# Editing an antibody Fv against a DUF370 protein

The target was a DUF370 domain-containing protein from Bacillota: MFLSIGNDMAVRDRSIIGIFDLDNTSTSKRTREFLNRAEREGEVIPCDDLPKSFILTAEYGFSRVHLTALNAATLEKRLK

The starting antibody Fv: VH: QITLKESGPTLVKPTQTLTLTCTFSGFSVNTPGTIASWIRQPPGKALEWLASIWSEDGKFYNPSLKSRLTVTKDTSKNQVVLTMTNMDPVDTATYYCARTGNDGSNYWGQGTLVTVSS VL: DIQMTQSPSSLSTSVGDRVTITCRASQDINDYLAWYQQKPGKAPKLLIYDATSLASGVASRFSGSGSGTDFTFTISSLQPEDVATYFCQQYHLAPWTFGQGTKLEIK

Here is the predicted structure of the unmutated complex.
Amino acid sequence: MFLSIGNDMAVRDRSIIGIFDLDNTSTSKRTREFLNRAEREGEVIPCDDLPKSFILTAEYGFSRVHLTALNAATLEKRLK
Amino acid sequence: QITLKESGPTLVKPTQTLTLTCTFSGFSVNTPGTIASWIRQPPGKALEWLASIWSEDGKFYNPSLKSRLTVTKDTSKNQVVLTMTNMDPVDTATYYCARTGNDGSNYWGQGTLVTVSS
Amino acid sequence: DIQMTQSPSSLSTSVGDRVTITCRASQDINDYLAWYQQKPGKAPKLLIYDATSLASGVASRFSGSGSGTDFTFTISSLQPEDVATYFCQQYHLAPWTFGQGTKLEIK
Repeated sequence: MFLSIGNDMAVRDRSIIGIFDLDNTSTSKRTREFLNRAEREGEVIPCDDLPKSFILTAEYGFSRVHLTALNAATLEKRLK
Repeated sequence: QITLKESGPTLVKPTQTLTLTCTFSGFSVNTPGTIASWIRQPPGKALEWLASIWSEDGKFYNPSLKSRLTVTKDTSKNQVVLTMTNMDPVDTATYYCARTGNDGSNYWGQGTLVTVSS
Repeated sequence: DIQMTQSPSSLSTSVGDRVTITCRASQDINDYLAWYQQKPGKAPKLLIYDATSLASGVASRFSGSGSGTDFTFTISSLQPEDVATYFCQQYHLAPWTFGQGTKLEIK
């Protein structure tokens, strides 16, 4: 089963570790440091629009961070 | 028809840099959710994963070889390129490129034998 | 790194026999395990992924089972064209690691 995350992209449901809002966590120092490190290590998959959330996945043994313009509530509803 | 083909030198001297190219036919290196990988097999030994690159340009390397490896993607040529520095005779192996898609598909090139000797 | 240990190293059996090969992971890999067939001078061919799922276009006599650390690959009725080396691969954690292989021959 796949979760649609916009921009004609999808992730496997079973690969999802977590879904995180950027609007209410975007000022967190730990979140910024995490995202900066993930970007430096090539783990971030960007989206075309201003991101509202990100999805942390484990795919083929690799951590990936999927940016999305959908908010976390929308993504959580699609998982059901 | 989906195919992958490795190309590059078959003989390399110790300390030289190896550059191998994987050319994709029948699909794009940018097909979403796909991963392209380089894997080698020394004669008579187990396969060893070297590096992978996602269609979204995320790059991953075997930690034991990371300082020697670079993987890149050339979208205009539909190619994935591996560079491995400071070659040594123990690096003699058949080098494969492979592609895995989100649809469970798994395609390998025919492999190219690279011999490292003085 | 996750070590993959296969058993047996080689196997000689008759056409029509049931073949069983095992693979053990040094730590829990859930079901992130693939089985490959490799004939001499050829690239590996994926047979089984996610421990139990048959790859597209692969004959139904091939099957896989197990989860966690102990995995089994089975050929229900050996055919002449199945002579090859078979090996497992884990993709739970990088680096991906492969079993050393089982060479299958016909008596």

Numbering runs sequentially along each chain, without an antibody scheme. No measurements enter this account; all structures and outcomes were predicted.

The site centred on the target's Tyr60–Gly61 loop and the strand residue Phe62, surrounded by side chains from both antibody chains. Salt bridges flanked this core: heavy-chain Glu56 met target Arg64, light-chain Asp31 met target Arg14, and light-chain Asp50 met target Arg12 and Arg14.

Each design was built from and compared with the reference, the best design up to that point.

## Tyrosine in place of heavy-chain Phe60

With tyrosine in place of heavy-chain Phe60, the design was predicted to bind far more strongly than the starting reference. This CDR-H2 ring still lay against target Phe62, but now also touched target Glu43 and hydrogen-bonded to the backbone of target Ser63. The added hydroxyl probably explained the gain, although light-chain Tyr32 also acquired a hydrogen bond to target Arg14. The edit was carried forward.

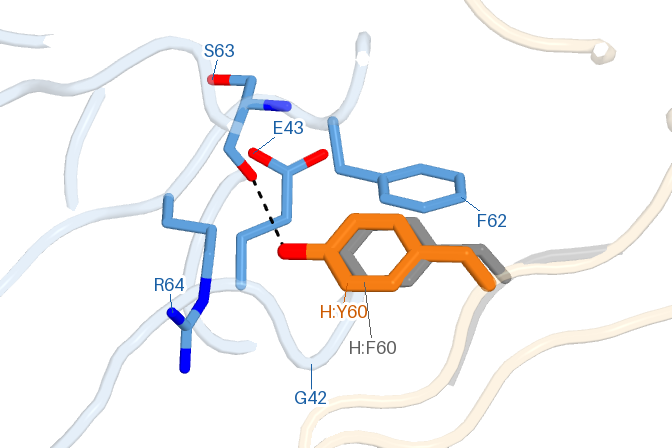
Tyrosine (orange) in place of heavy-chain Phe60 (gray), with target Glu43, Phe62 and Ser63 (blue). Dashes in these pictures mark polar contacts in a single prediction; a bond that most other predictions lack is treated as absent in the text.

## Glutamine in place of light-chain Tyr91

Judged against the reference, glutamine in place of light-chain Tyr91 gave a far looser predicted hold. In CDR-L3, the tyrosine had rested on target Tyr60 while its backbone hydrogen-bonded to that of target Gly61. Losing the ring may have mattered, but the variant could not be placed reliably enough to read its contacts. Tyrosine stayed.

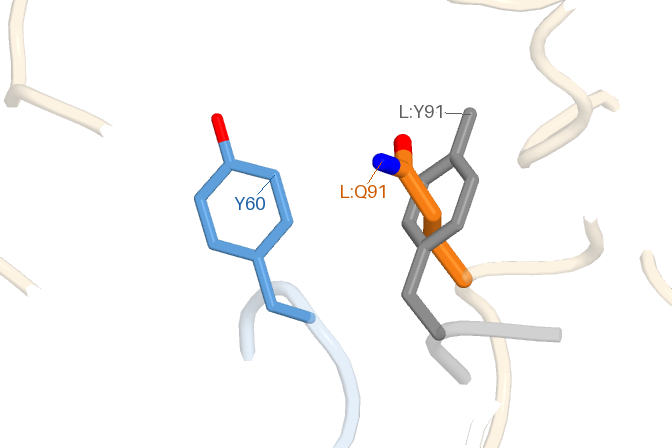
Glutamine in place of light-chain Tyr91, with target Tyr60.

## Asparagine in place of light-chain Tyr91

Our model suggested that asparagine in place of light-chain Tyr91 hindered recognition. Both the contact with target Tyr60 and the backbone bond to target Gly61 survived, so no lost partner explained the decline. A small polar amide perhaps covered the target's ring less well. The edit was dropped.

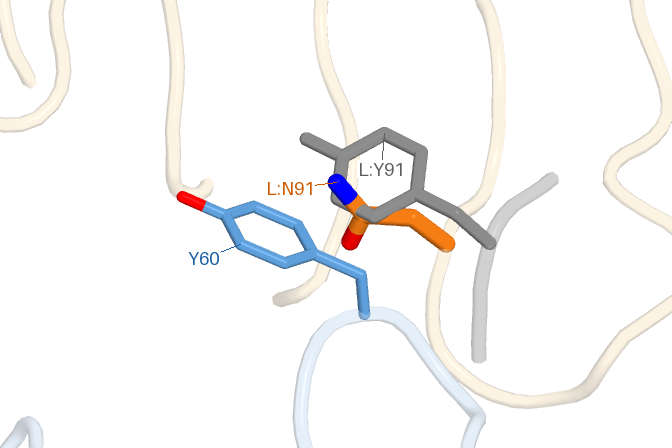
Asparagine in place of light-chain Tyr91, with target Tyr60.

## Aspartate in place of light-chain Tyr32

Benchmarked against the reference, aspartate in place of light-chain Tyr32 ranked about equally for predicted binding. This CDR-L1 position exchanged packing and a hydrogen bond with target Arg14 for a salt bridge, while heavy-chain Asn102 lost touch with target Phe2. Charge pairing apparently compensated for what was lost. The reference was unchanged.

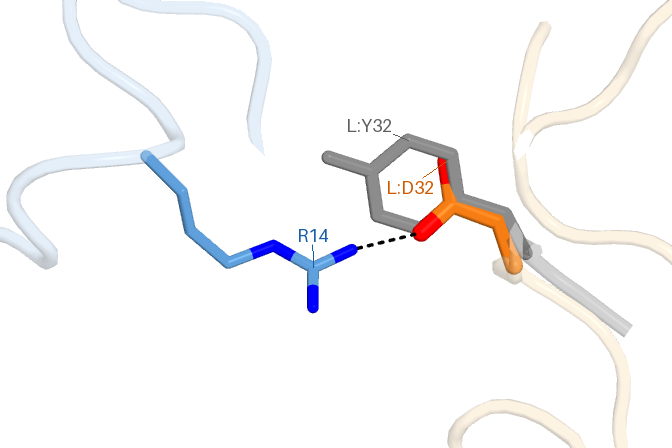
Aspartate in place of light-chain Tyr32, with target Arg14.

## Tryptophan in place of heavy-chain Ser52, leucine in place of light-chain Trp96

Owing to tryptophan in place of heavy-chain Ser52 and leucine in place of light-chain Trp96, the modelled complex weakened greatly. The CDR-H2 serine had touched target Phe62; the CDR-L3 tryptophan had contacted target Tyr60 and Phe62 and hydrogen-bonded to the former's backbone. No dependable structure emerged, so crowding at one position and lost packing at the other both remained possible causes. Neither edit was kept.

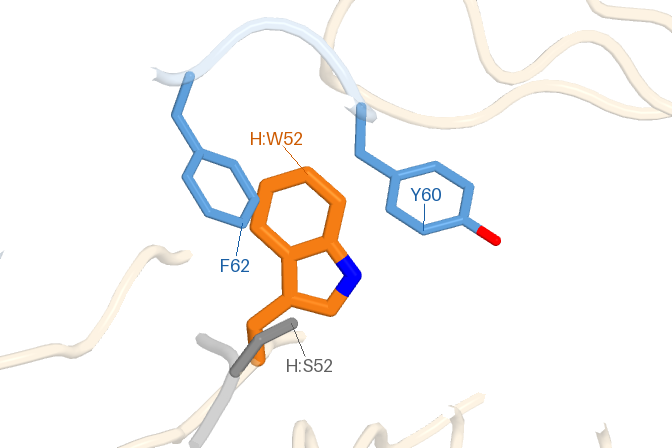
Tryptophan in place of heavy-chain Ser52, with target Tyr60 and Phe62.

## Glutamate in place of light-chain Tyr91

With glutamate in place of light-chain Tyr91, the design was expected to bind less strongly than the reference. Contacts with target Tyr60 and Gly61 persisted, though heavy-chain Glu56 parted from target Met9. A carboxylate is costly to remove from water and probably made a poor neighbour for the target's ring. The edit was discarded.

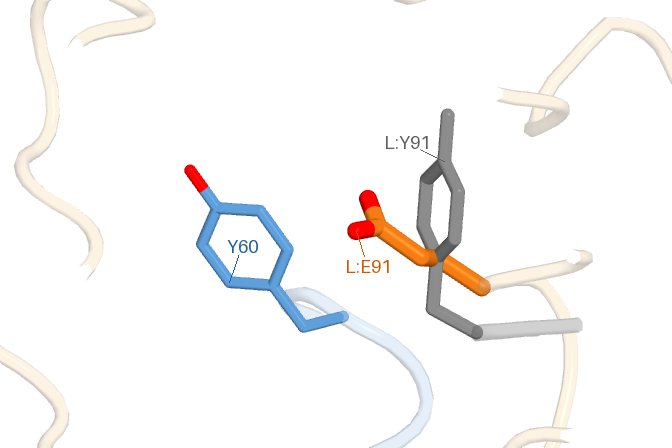
Glutamate in place of light-chain Tyr91, with target Tyr60.

## Glutamine in place of heavy-chain Gly58

Glutamine in place of heavy-chain Gly58 made the predicted hold firmer than the reference's. The CDR-H2 glycine had only grazed target Gly42. Glutamine reached target Glu43, Ile45 and Arg64, hydrogen-bonding to that arginine and to the backbone of target Val44. An amide can both donate and accept hydrogen bonds, which likely suited these partners. This design became the reference.

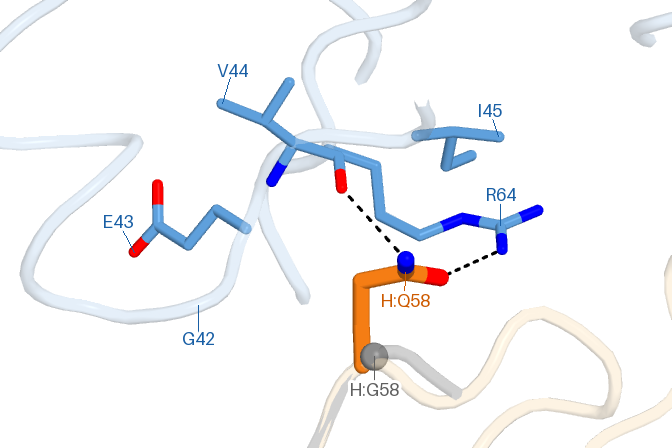
Glutamine in place of heavy-chain Gly58, with target Glu43, Val44, Ile45 and Arg64.

## Tyrosine in place of heavy-chain Gly104

Our model suggested that tyrosine in place of heavy-chain Gly104 scarcely affected recognition. Where the CDR-H3 glycine had just brushed target Tyr60, the ring lay against both that residue and target Arg12. The added contact brought no evident benefit, and glycine remained.

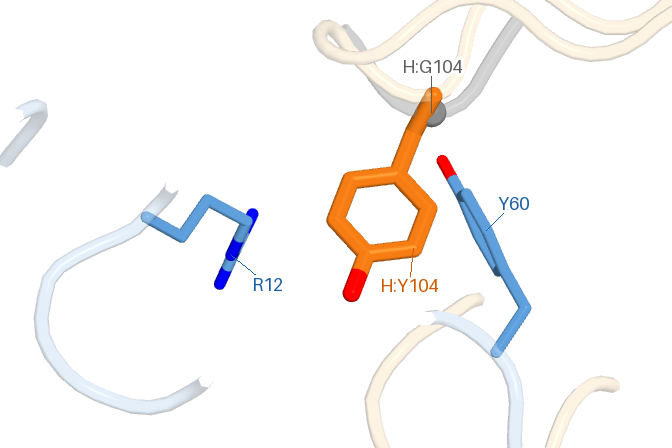
Tyrosine in place of heavy-chain Gly104, with target Arg12 and Tyr60.

## Tyrosine in place of heavy-chain Gln58

Against the reference, tyrosine in place of heavy-chain Gln58 ranked far lower for predicted binding. It touched target Gly42 and Glu43 but gave up the glutamine's contacts with target Val44, Ile45 and Arg64, including the hydrogen bonds. Heavy-chain Ser52 and Ile35 also left target Phe62, the isoleucine meeting target Tyr60 instead. The rigid ring presumably could not reach the amide's partners. Glutamine stayed.

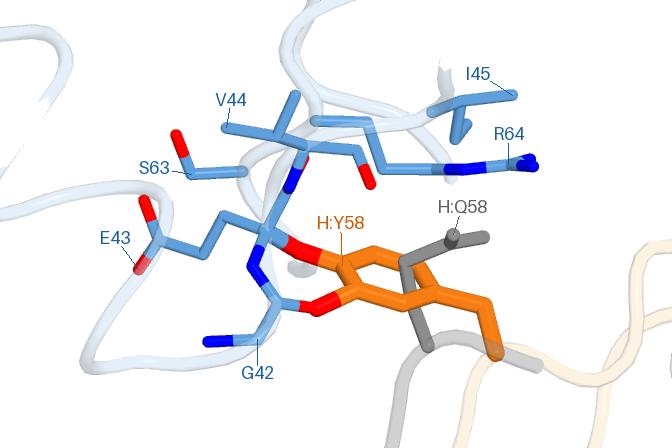
Tyrosine in place of heavy-chain Gln58, with target Gly42, Glu43, Val44, Ile45 and Arg64.

## Phenylalanine in place of light-chain Tyr91

With phenylalanine in place of light-chain Tyr91, the modelled complex stayed about as strong as before. Packing against target Tyr60 and the backbone bond to target Gly61 were preserved. Read beside the polar replacements, this suggested that the ring mattered and the hydroxyl was dispensable. The reference kept tyrosine.

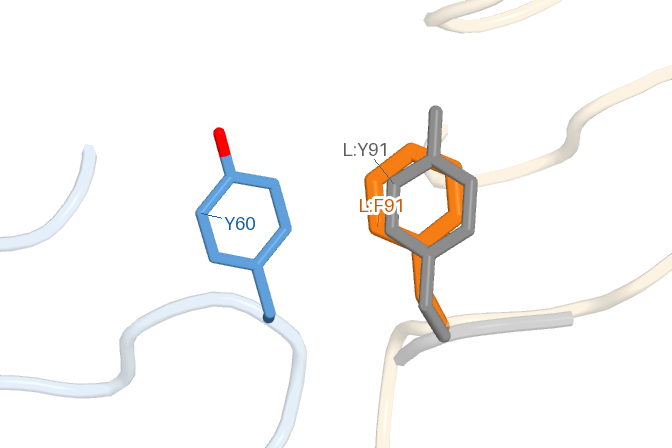
Phenylalanine in place of light-chain Tyr91, with target Tyr60.

## Aspartate in place of heavy-chain Glu56, phenylalanine in place of light-chain His92

The design with aspartate in place of heavy-chain Glu56 and phenylalanine in place of light-chain His92 was predicted to bind far less strongly. The shorter CDR-H2 acid retained target Ile45 and the salt bridge to target Arg64, but lost target Met9. Either CDR-L3 residue merely skimmed target Gly61.

Elsewhere, heavy-chain Gln58 lost its hydrogen bond to target Arg64, heavy-chain Ser52 left target Phe62, and heavy-chain Ile35 switched from that ring to target Tyr60. These shifts cast suspicion on the aspartate, though this design could not separate the edits. Both were dropped.

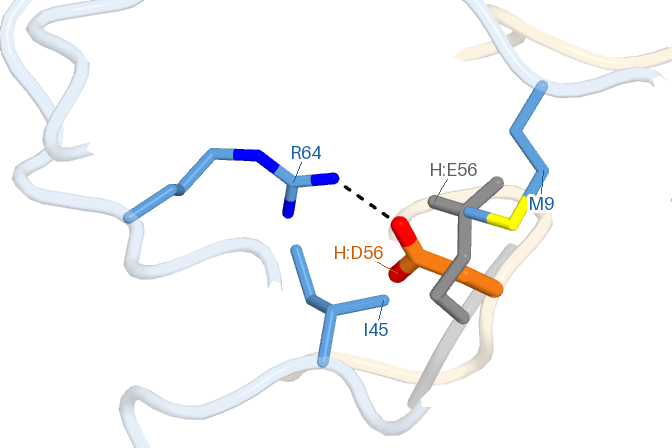
Aspartate in place of heavy-chain Glu56, with target Met9, Ile45 and Arg64.

## Phenylalanine in place of heavy-chain Glu56, isoleucine in place of heavy-chain Thr100

Judged against the reference, phenylalanine in place of heavy-chain Glu56 with isoleucine in place of heavy-chain Thr100 gave a much looser computed hold. One edit removed the charge facing target Arg64; the other enlarged a CDR-H3 residue lying against target Tyr60. The resulting arrangement was uncertain, and neither edit could be blamed alone. The reference stood.

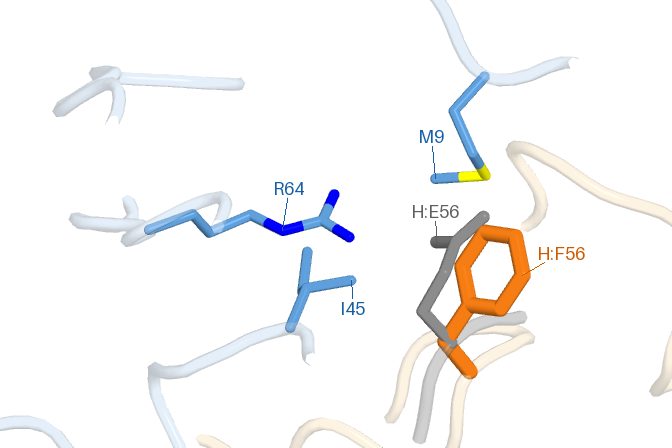
Phenylalanine in place of heavy-chain Glu56, with target Met9, Ile45 and Arg64.

## Leucine in place of heavy-chain Ile35, aspartate in place of heavy-chain Gly104

Our model suggested that leucine in place of heavy-chain Ile35 together with aspartate in place of heavy-chain Gly104 enhanced recognition. In CDR-H1, leucine reached both target Tyr60 and Phe62, whereas isoleucine had met only the latter. Aspartate replaced glycine's glancing contact with a salt bridge to target Arg12. Better core packing, charge pairing or both could have been responsible. The pair was carried forward.

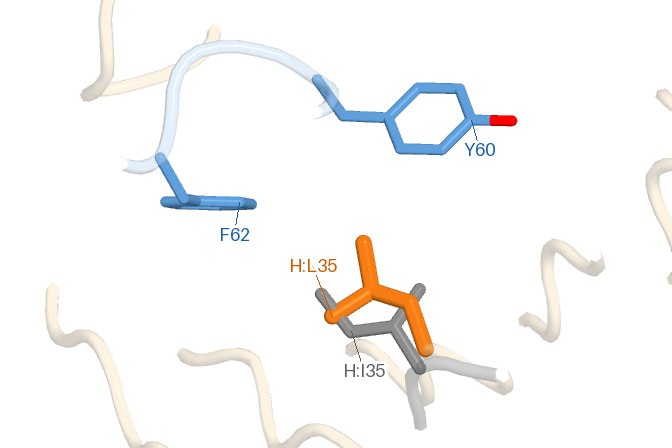
Leucine in place of heavy-chain Ile35, with target Tyr60 and Phe62.

## Aspartate in place of heavy-chain Glu56

Benchmarked against the new reference, aspartate in place of heavy-chain Glu56, now alone, ranked far lower for predicted binding. Again it kept target Ile45 and Arg64 and lost target Met9. Heavy-chain Gln58 stopped packing against that arginine, although it gained a hydrogen bond to the backbone of target Glu43. Since the charge was unchanged, glutamate's extra methylene probably supplied necessary reach. Glutamate was retained.

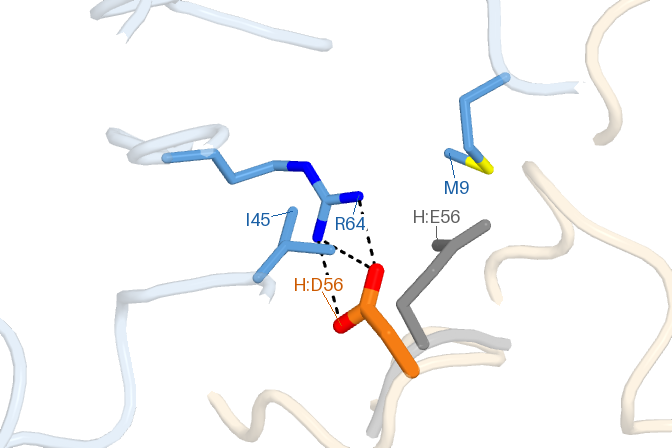
Aspartate in place of heavy-chain Glu56, with target Met9, Ile45 and Arg64.

## Phenylalanine in place of heavy-chain Trp54

Phenylalanine in place of heavy-chain Trp54 left the modelled complex about as strong as before. The smaller CDR-H2 ring kept target Glu59 and Arg64 and traded target Tyr60 for Phe62. Either aromatic seemed adequate, and tryptophan stayed.

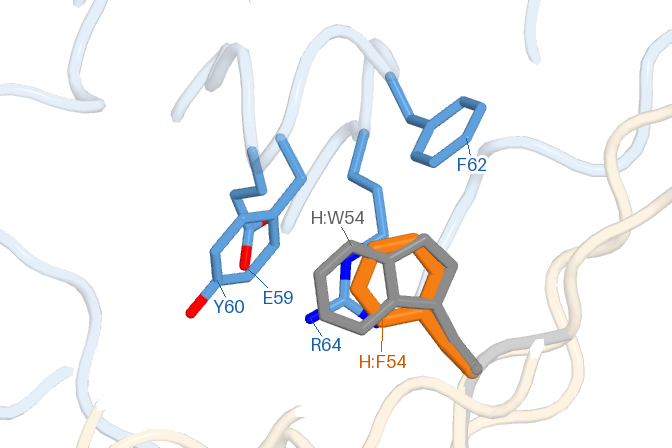
Phenylalanine in place of heavy-chain Trp54, with target Glu59, Tyr60, Phe62 and Arg64.

## Valine in place of heavy-chain Ser52, isoleucine in place of light-chain Tyr91

With valine in place of heavy-chain Ser52 and isoleucine in place of light-chain Tyr91, predicted binding was weaker than the reference's. Valine still met target Phe62, and isoleucine preserved the contacts with target Tyr60 and Gly61. Heavy-chain Asp104 gained a hydrogen bond to target Tyr60, but heavy-chain Glu56 and Asn102 lost target Met9 and Phe2, respectively. Either branched side chain might have disturbed the fit. Neither was adopted.

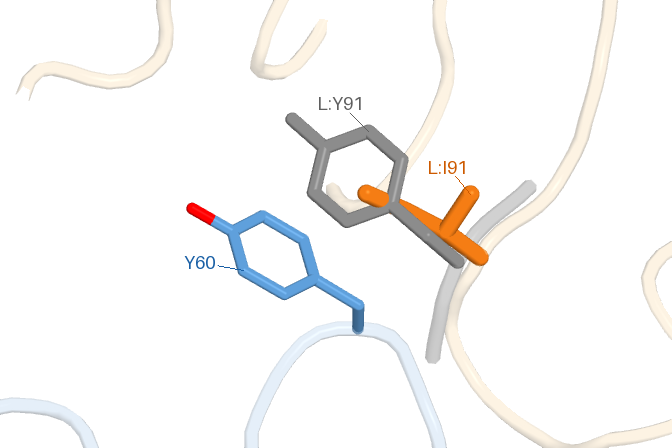
Isoleucine in place of light-chain Tyr91, with target Tyr60.

## The final design

The best design overall: VH: QITLKESGPTLVKPTQTLTLTCTFSGFSVNTPGTLASWIRQPPGKALEWLASIWSEDQKYYNPSLKSRLTVTKDTSKNQVVLTMTNMDPVDTATYYCARTGNDDSNYWGQGTLVTVSS VL: DIQMTQSPSSLSTSVGDRVTITCRASQDINDYLAWYQQKPGKAPKLLIYDATSLASGVASRFSGSGSGTDFTFTISSLQPEDVATYFCQQYHLAPWTFGQGTKLEIK

It carried heavy-chain Leu35, Gln58, Tyr60 and Asp104 with the original light chain. Its interface was confidently modelled, and it ranked far above the start for predicted binding.

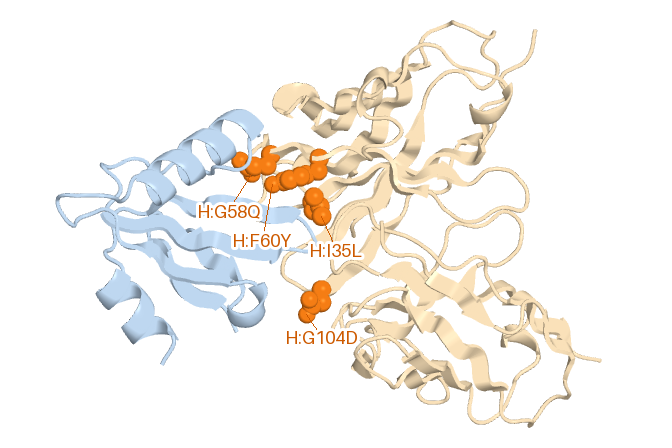
The final complex, with the target pale blue, the binder pale orange and side chains that differ from the start as orange spheres.

## What the predictions favored

At the centre, the predictions favored enclosing target Tyr60 and Phe62 with heavy-chain Leu35, Trp49 and Thr100, light-chain Trp96, and aromatic rings at heavy-chain 54 and light-chain 91. The backbones of light-chain Tyr91 and Ala94 secured target Gly61.

Around this core, they favored polar groups with suitable reach: heavy-chain Tyr60 to the backbone of target Ser63, heavy-chain Gln58 to target Val44 and Arg64, and heavy-chain Glu56 to that same arginine. Light-chain Asp31 and Asp50 paired with target Arg14, and heavy-chain Asp104 with target Arg12, though its apparent benefit was never separated from that of heavy-chain Leu35.

They disfavored amides or glutamate at light-chain 91, a shorter acid at heavy-chain 56 and tyrosine at heavy-chain 58. Enlarging heavy-chain Ser52 or Thr100 and shrinking light-chain Trp96 also looked risky, but those warnings rested only on paired edits.